# Designing a nanobody against a Herbaspirillum protein

The target is a regulator of ribonuclease activity B domain-containing protein from Herbaspirillum, and the sequence used here may be just one domain of it.

Target sequence: MKNIVITILMALSLTSALAEECETRNNNISLEKIQGMFGQIKNQAKWDMSAPLVWGYFFVDPSQSKLSELSNYLGTNGYNMVELFFNGKSFTLHVEKSEVHTPESLNQRNTDFSALAKQRCIRSYDGFDVGAPKKS

Starting nanobody: QVQLVETGGGLVQAGGSLRLSCAASGNTFSNYAMGWFRQAPGKQRELVAAISLIGRTDYADSVKGRFTISRDNTKGSVYLQMNSLKPEDTAVYYCAASFGFHPRGHADYWGRGTQVTVSS

In silico complex, binder last:
């Protein structure tokens, strides 16, 4: 009895990832969508894509402490926390960095942050946005 | 250039309903996060409701349960259904869009706004 519950629950959790596997969502942002966005920025915003822009990155989780820890980690890696917002169900961590991206480097960042979210059992890396250069 | 055009504003009695629509020009509407902001006289512009590219929504606490944002990527439109309107909902409502996948970030394109007036 106890042996089957332990074995089957461990095997079941291996198949369902109930105990140890985190349910981190994939944002499904493809390189093609990123390339399209870069084209729109160039043609419509007329920002200099070879110079730093303000890139925002968004993580979502019900746990404030997980996102606070992530924010501290990202802070030591050159990101600035803009907001940790609670909508009544979950928190959204908004960090930003002034930097240069190509479609390929942003795609890689998107992949890296998705992996970071999974490593820290964060529900979602929700993606990114970009805004005008900081005014001086 | 993205152009955003709001419709559906007007005068309504408290307790009534309005539905705002925002049409975005361009062939890549599915690449934008969209949101509704409002500004009352003498107040700062505030986020009312936002919808991400993947359909996640966010609402100001003051409108939760009364307002619903939705989008139709096929028509290139975003909507704000406003129910149980109160006089404090009186404001100019703006549709906004940003490059990327989260509307709380950089709202770089704005419509010219539509007036909503709720009489008591």
């Amino acid at each position: 009895m106890k042996n089957i519950v332990i074995t089957i629950l461990m095997a079941l959790s291996l198949t369902s990832a109930l105990a140890e596997e985190c349910e981190t969502r994939n944002n499904n942002i493809s390189l093609e969508k990123i390339q399209g966005m870069f084209g729109q920025i160039k043609n419509q915003a007329k920002w200099d894509m070879s110079a730093p822009l303000v890139w925002g990155y968004f993580f979502v989780d019900p746990s404030q402490s997980k996102l606070s820890e992530l924010s501290n980690y990202l802070g030591t890696n050159g990101y600035n926390m803009v907001e940790l917002f609670f909508n009544g169900k979950s928190f959204t961590l908004h960090v930003e960095k002034s930097e240069v991206h190509t479609p390929e480097s942003l795609n890689q960042r998107n992949t890296d942050f998705s992996a970071l979210a999974k490593q820290r059992c964060i529900r979602s890396y929700d993606g990114f946005d970009v805004g005008a250069p900081k005014k001086s | 250039q993205v152009q955003l055009v709001e419709t559906g504003g007007g005068l309504v009695q408290a307790g009534g309903s309005l539905r705002l629509s925002c049409a975005a020009s361009g062939n890549t509407f599915s690449n934008y996060a969209m949101g509704w902001f409002r500004q009352a006289p003498g107040k700062q512009r505030e986020l009312v409701a936002a919808i991400s590219l993947i359909g996640r929504t966010d609402y100001a606490d003051s409108v939760k349960g009364r307002f619903t944002i939705s989008r139709d990527n096929t028509k290139g439109s975003v909507y704000l259904q406003m129910n149980s309107l109160k006089p404090e909902d009186t404001a100019v409502y703006y549709c906004a869009a940003s490059f990327g996948f989260h509307p709380r970030g950089h709202a770089d394109y704005w419509g010219r706004g539509t007036q909503v007036t709720v009489s008591s």

The target's site combines helices, strands and loops. The helices supply M37, Q40, I41 and Q44, with A45 and W47 in an adjoining loop. A strand from S124 to V130 offers backbone hydrogen bonds and two acidic side chains, D126 and D129. Other strands contribute F58, E83 and F85, and a loop carries R25, N27 and I29.

All structures here are computed models, and the outcomes drawn from them are predictions rather than measurements. Residues are numbered sequentially along each chain, without an antibody numbering scheme. Each mutant is compared with the parent sequence, meaning the best design so far.

## 1. F101T and D108H

What happens when the binder's CDR3 takes F101T and D108H?

The pair is expected to enhance affinity, and this mutant becomes the parent sequence. T101 gives up phenylalanine's contact with target K33 but keeps those with I29 and F128, including the backbone pairing with F128. Its hydroxyl adds another hydrogen bond to that backbone. H108 rests against target W47, as the aspartate does, and also bonds to the backbone of V130. Both mutations plausibly help fasten CDR3 to the strand, though their effects cannot be separated.

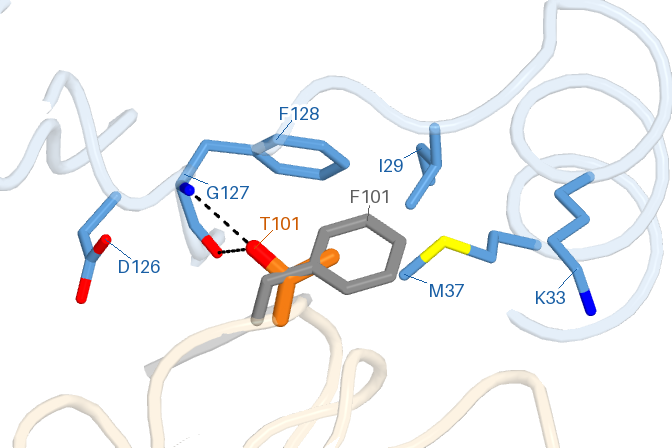
F101T near target I29, K33 and F128, with the old side chain in gray, the new one in orange and target residues in blue. These views use one predicted model apiece and draw its polar contacts as dashes; some don't hold up in repeat predictions, and the text doesn't count them.

## 2. T101N and H108K

How do T101N and H108K fare at the same two positions?

This mutant is inferior by the score and is set aside. N101 reproduces the threonine's contacts, and binder L53 gains one with target M37. K108 still lies against target W47 but lacks histidine's hydrogen bond to V130. That loss may be the cause, although a poorer fit of asparagine cannot be excluded.

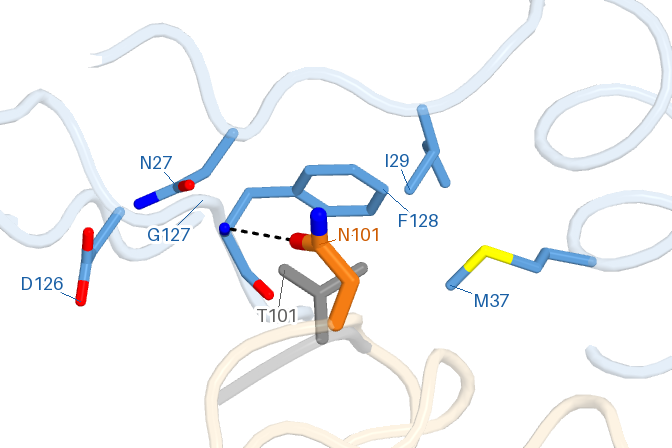
T101N beside target N27, I29 and F128.

## 3. T28L, N31Q and H106Y

What follows from combining T28L and N31Q in CDR1 with H106Y in CDR3?

Affinity is expected to fall sharply, so the parent sequence stays. In the parent, T28 touches target Q40, N31 touches target M37, and H106 hydrogen-bonds to target D129 through both backbone and side chain. The mutant cannot be placed reliably on the target. Its larger side chains may crowd the interface, but there are no new contacts to confirm this.

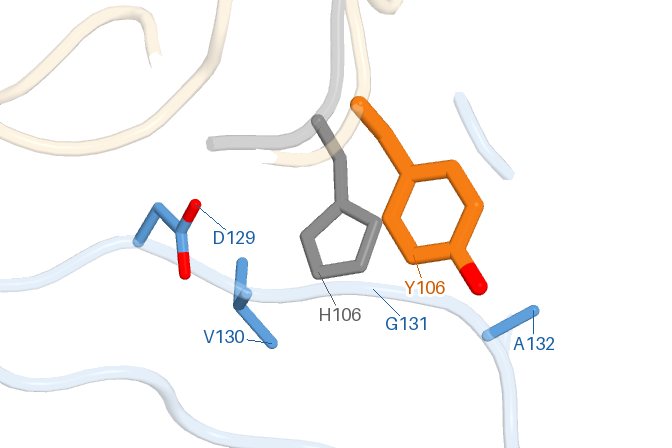
H106Y near target D129, V130 and G131.

## 4. Y32S, R56E and G100N

How does the binder respond to Y32S, R56E and G100N, one mutation in each CDR?

The result is far inferior by the score and is not kept. No dependable binding arrangement emerges, leaving only the parent's contacts as clues. Serine is probably too short to replace Y32's hydrogen bonds to target Q40 and Q44. Glutamate puts a negative charge where R56 forms a salt bridge with target D126. Asparagine adds bulk where G100 grazes target M37, F128 and D129. Any of these could contribute.

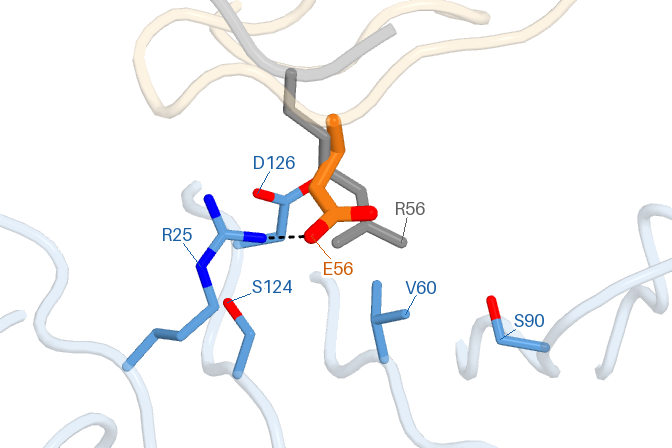
R56E near target R25, S124 and D126.

## 5. Y32W, R56N and D58S

What is the effect of Y32W in CDR1 together with R56N and D58S in CDR2?

These mutations are expected to enhance affinity greatly, and all are carried forward. W32 loses tyrosine's hydrogen bond to target Q44, keeps one to Q40, and spreads its larger ring over the nonpolar M37 and I41. N56 trades the salt bridge with target D126 for hydrogen bonds to S124 and D126, and touches V60. S58 drops the aspartate's bond to target N87.

The binder also shifts, so that its S52 bonds to target D126 while its H108 loses the bond to target V130. Better coverage of the helix and the polar network around D126 probably outweigh the losses, but the credit belongs to the combination.

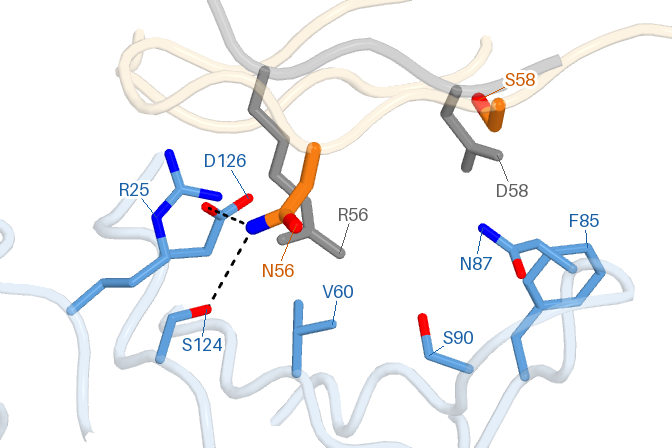
R56N and D58S with target V60, N87, S124 and D126.

## 6. I54S, G55R and T101I

Where do I54S and G55R in CDR2, plus T101I in CDR3, leave the design?

They leave it far inferior by the score, and the parent sequence stands. With the binder repositioned, S54 bonds to target D126 but lacks isoleucine's contacts with R25 and N27, and R55 finds no lasting partner. I101 only brushes target D126, whereas threonine bonds to the backbones of D126 and F128. Losing the hydroxyl at 101 and the nonpolar bulk at 54 may both matter.

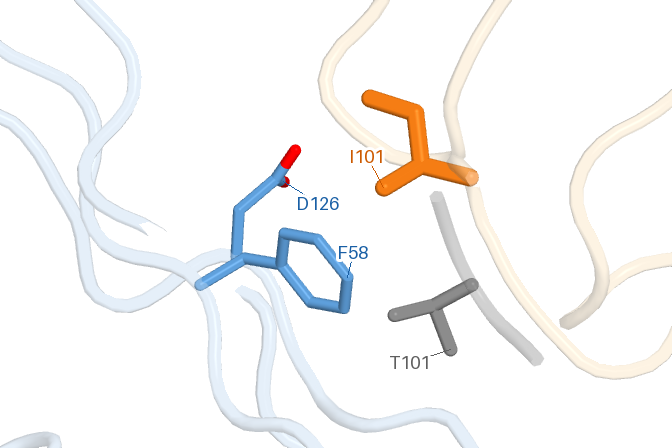
T101I near target F58 and D126, with the old binder superimposed on the new pose.

## 7. F99M and G100Y

What do the neighboring CDR3 mutations F99M and G100Y do?

A large reduction in affinity is predicted, and neither is retained. F99 nestles among target I41, Q44, A45 and W47 while its backbone pairs with V130. Methionine keeps only the I41 contact. Y100 hardly engages the target despite its size, and binder W32 loses its hold on target M37 and I41. The pair appears to disrupt the hydrophobic part of the interface.

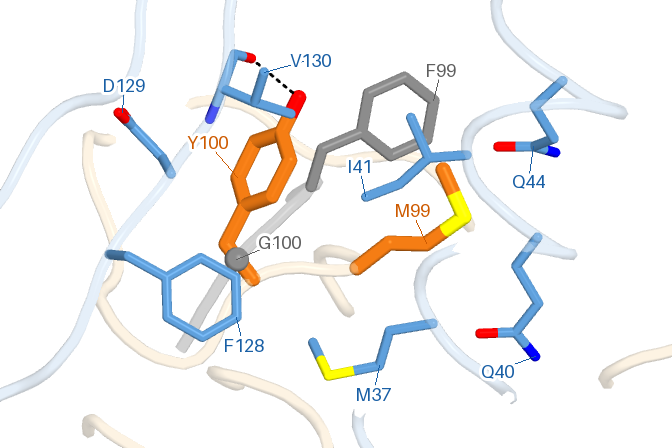
F99M and G100Y among target I41, Q44, F128 and V130.

## 8. F99W and H102L

How does CDR3 perform with F99W and H102L?

By the score this mutant is far inferior, so it is dropped. Modeling gives no trustworthy complex to inspect. Tryptophan may be too large for the space F99 occupies, and leucine cannot make H102's side-chain hydrogen bond to target D126. Either mutation, or both, could be responsible.

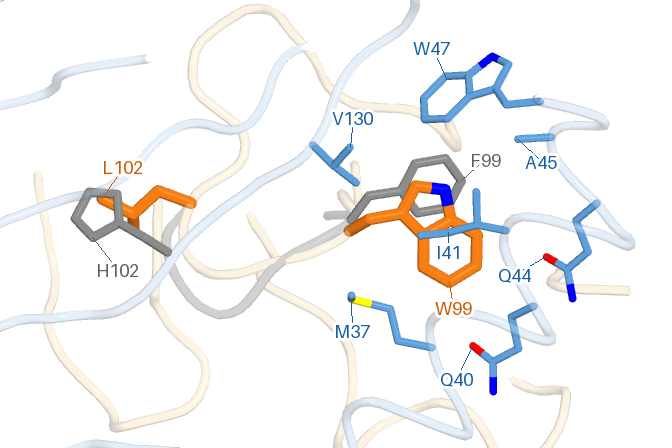
F99W and H102L, shown with target I41, Q44, A45 and W47.

## 9. R104M

What does R104M in CDR3 do alone?

It is expected to reduce affinity, so arginine stays. R104 forms a salt bridge with target D129, while methionine settles against target F85 and T92. The binder shifts, rearranging its CDR1 contacts and separating W32 from target M37. The new nonpolar contacts apparently do not make up for losing a positive charge near acidic residues.

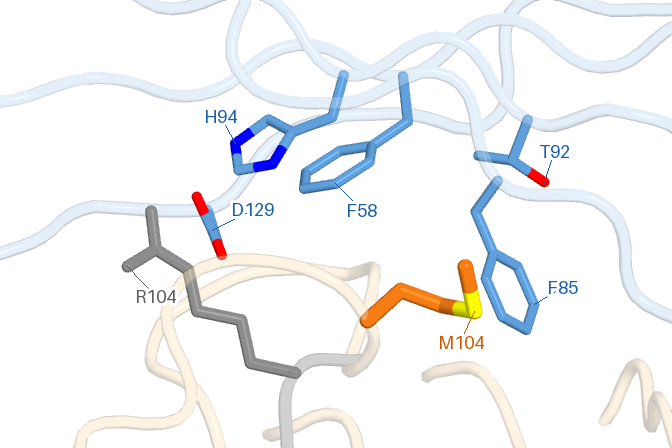
R104M near target F85, T92 and D129.

## 10. S98Y

Does S98Y, at a CDR3 position with no persistent target contact, change anything?

The mutant is superior by the score and becomes the parent sequence. Tyrosine has no persistent target contact either, so direct interactions do not explain the gain. Elsewhere, binder N31 reaches target M37, T101 bonds to target N27, and R104 leaves target D129 to lie against F58. Tyrosine may act indirectly by shaping the loop.

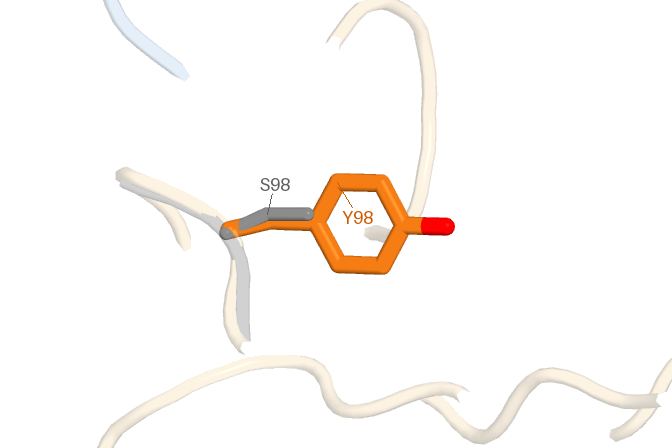
S98Y, with no target residue near enough to be drawn.

## 11. N56R, S58D and Y98R

What if N56R and S58D restore the starting CDR2 while Y98R alters CDR3?

The combination is expected to reduce affinity and is not adopted. R98 forms a salt bridge with target D129, and R56 forms one with target D126. However, R56 loses asparagine's hydrogen bonds and sits near the positively charged target R25, while binder S52 loses its bond to D126. D58 only skims target F85 and N87. Added salt bridges do not guarantee a better prediction.

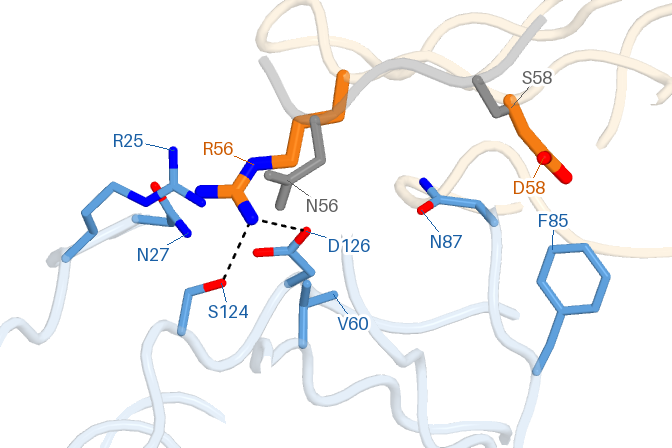
N56R and S58D with target R25, F85, N87 and D126.

## 12. N31I

How does N31I in CDR1 compare with the parent sequence?

Predicted affinity is essentially unchanged, and asparagine is kept. Both side chains lie against target I29, K33 and M37. Elsewhere, R104 gains a hydrogen bond to target H94, while W32 and T101 lose theirs to target Q40 and N27, respectively. Position 31 seems to accept either a polar or a nonpolar residue of this size.

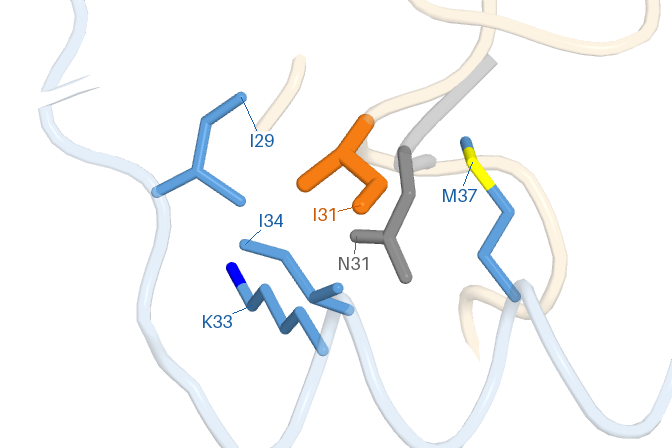
N31I beside target I29, K33 and M37.

## 13. N56R

What does N56R in CDR2 do by itself?

It is inferior by the score, so N56 remains. Arginine touches target V60 and forms a salt bridge with D126, but asparagine's hydrogen bonds to S124 and D126 disappear. Binder S52 and I54 also lose their contacts with D126. This isolated comparison suggests that a compact hydrogen-bonding cluster suits this aspartate better than a long, charged partner does.

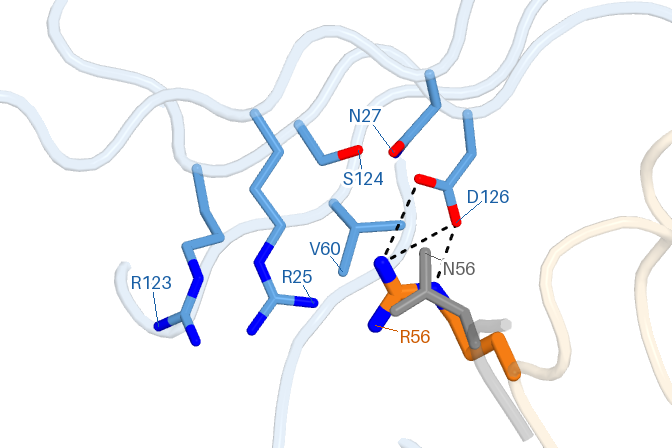
N56R near target V60, S124 and D126.

## 14. N56R and F99I

What happens when F99I in CDR3 accompanies N56R?

Together they are expected to reduce affinity greatly, and the parent sequence is unchanged. R56 pairs with target D126 and bonds to S124, but approaches the like charge of R25. I99 preserves the backbone bond to target V130 yet loses the ring's contacts with I41, Q44, A45 and W47. Since N56R alone costs less, the extra penalty probably comes from removing phenylalanine.

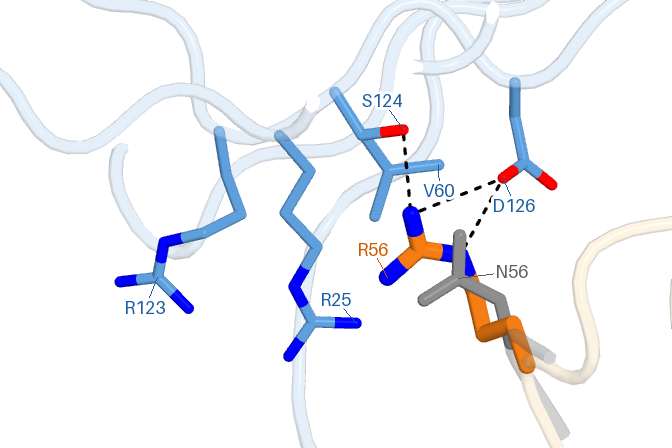
N56R with target R25, V60, S124 and D126.

## 15. T101F and R104E

How do T101F and R104E in CDR3 affect the design?

The mutant is far inferior by the score and is discarded. Its position on the target is too uncertain for contacts to be read. Phenylalanine lacks the hydroxyl through which T101 bonds to the target, and glutamate could be repelled by target E83, R104's salt-bridge partner in the parent. The starting design accommodates F101, which casts suspicion on the charge reversal without isolating it.

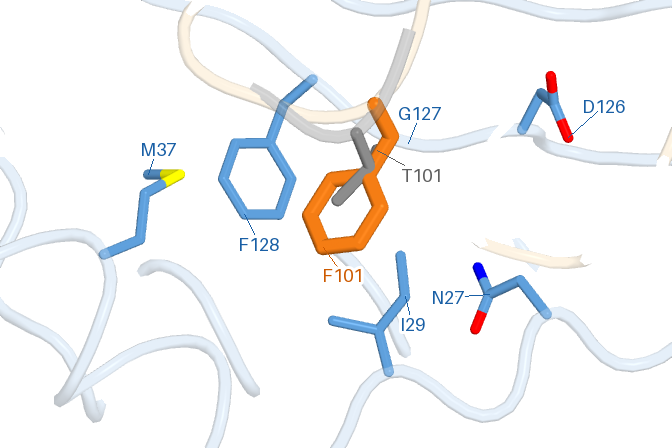
T101F near target N27, D126 and F128.

## What the predictions favor

The best design is mutant 10, which carries Y32W, R56N, D58S, S98Y, F101T and D108H. It is far superior to the start by the score, and its interface is modeled with confidence.

Final nanobody: QVQLVETGGGLVQAGGSLRLSCAASGNTFSNWAMGWFRQAPGKQRELVAAISLIGNTSYADSVKGRFTISRDNTKGSVYLQMNSLKPEDTAVYYCAAYFGTHPRGHAHYWGRGTQVTVSS

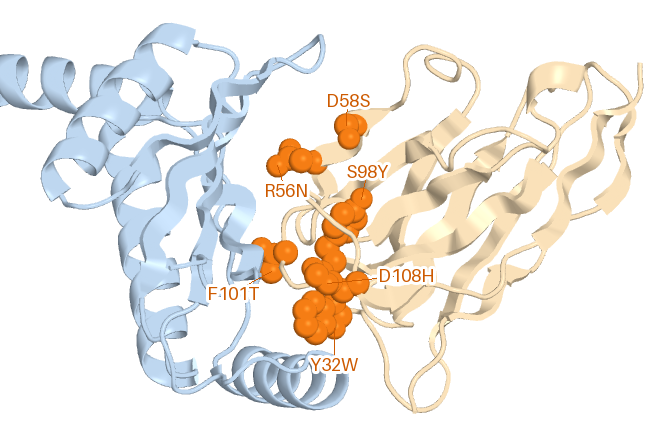
The whole final complex, with the target in pale blue, the binder in pale orange and side chains that differ from the start as orange spheres.

Against the target's helical region, the predictions favor aromatic binder residues: tryptophan at 32 over target M37, Q40 and I41, and phenylalanine at 99 among target I41, Q44, A45 and W47. Nearby, the binder's H108 also rests on W47.

Along the target's strand, they favor compact hydrogen-bonding side chains. Binder S52, N56 and H102 surround target D126, and T101 holds the backbone of target D126 and F128. Around these, the preferred binder has isoleucine at 54 against the target's loop, arginine at 104 near acidic residues, and tyrosine at 98, whose benefit seems indirect. Position 31 accepts asparagine or isoleucine.

The clearest things to avoid are arginine at 56 and methionine at 104, each tested alone. Every mutant that replaces F99, G100 or T101 also fares worse in the predictions, though always alongside other mutations, so these binder residues are best preserved.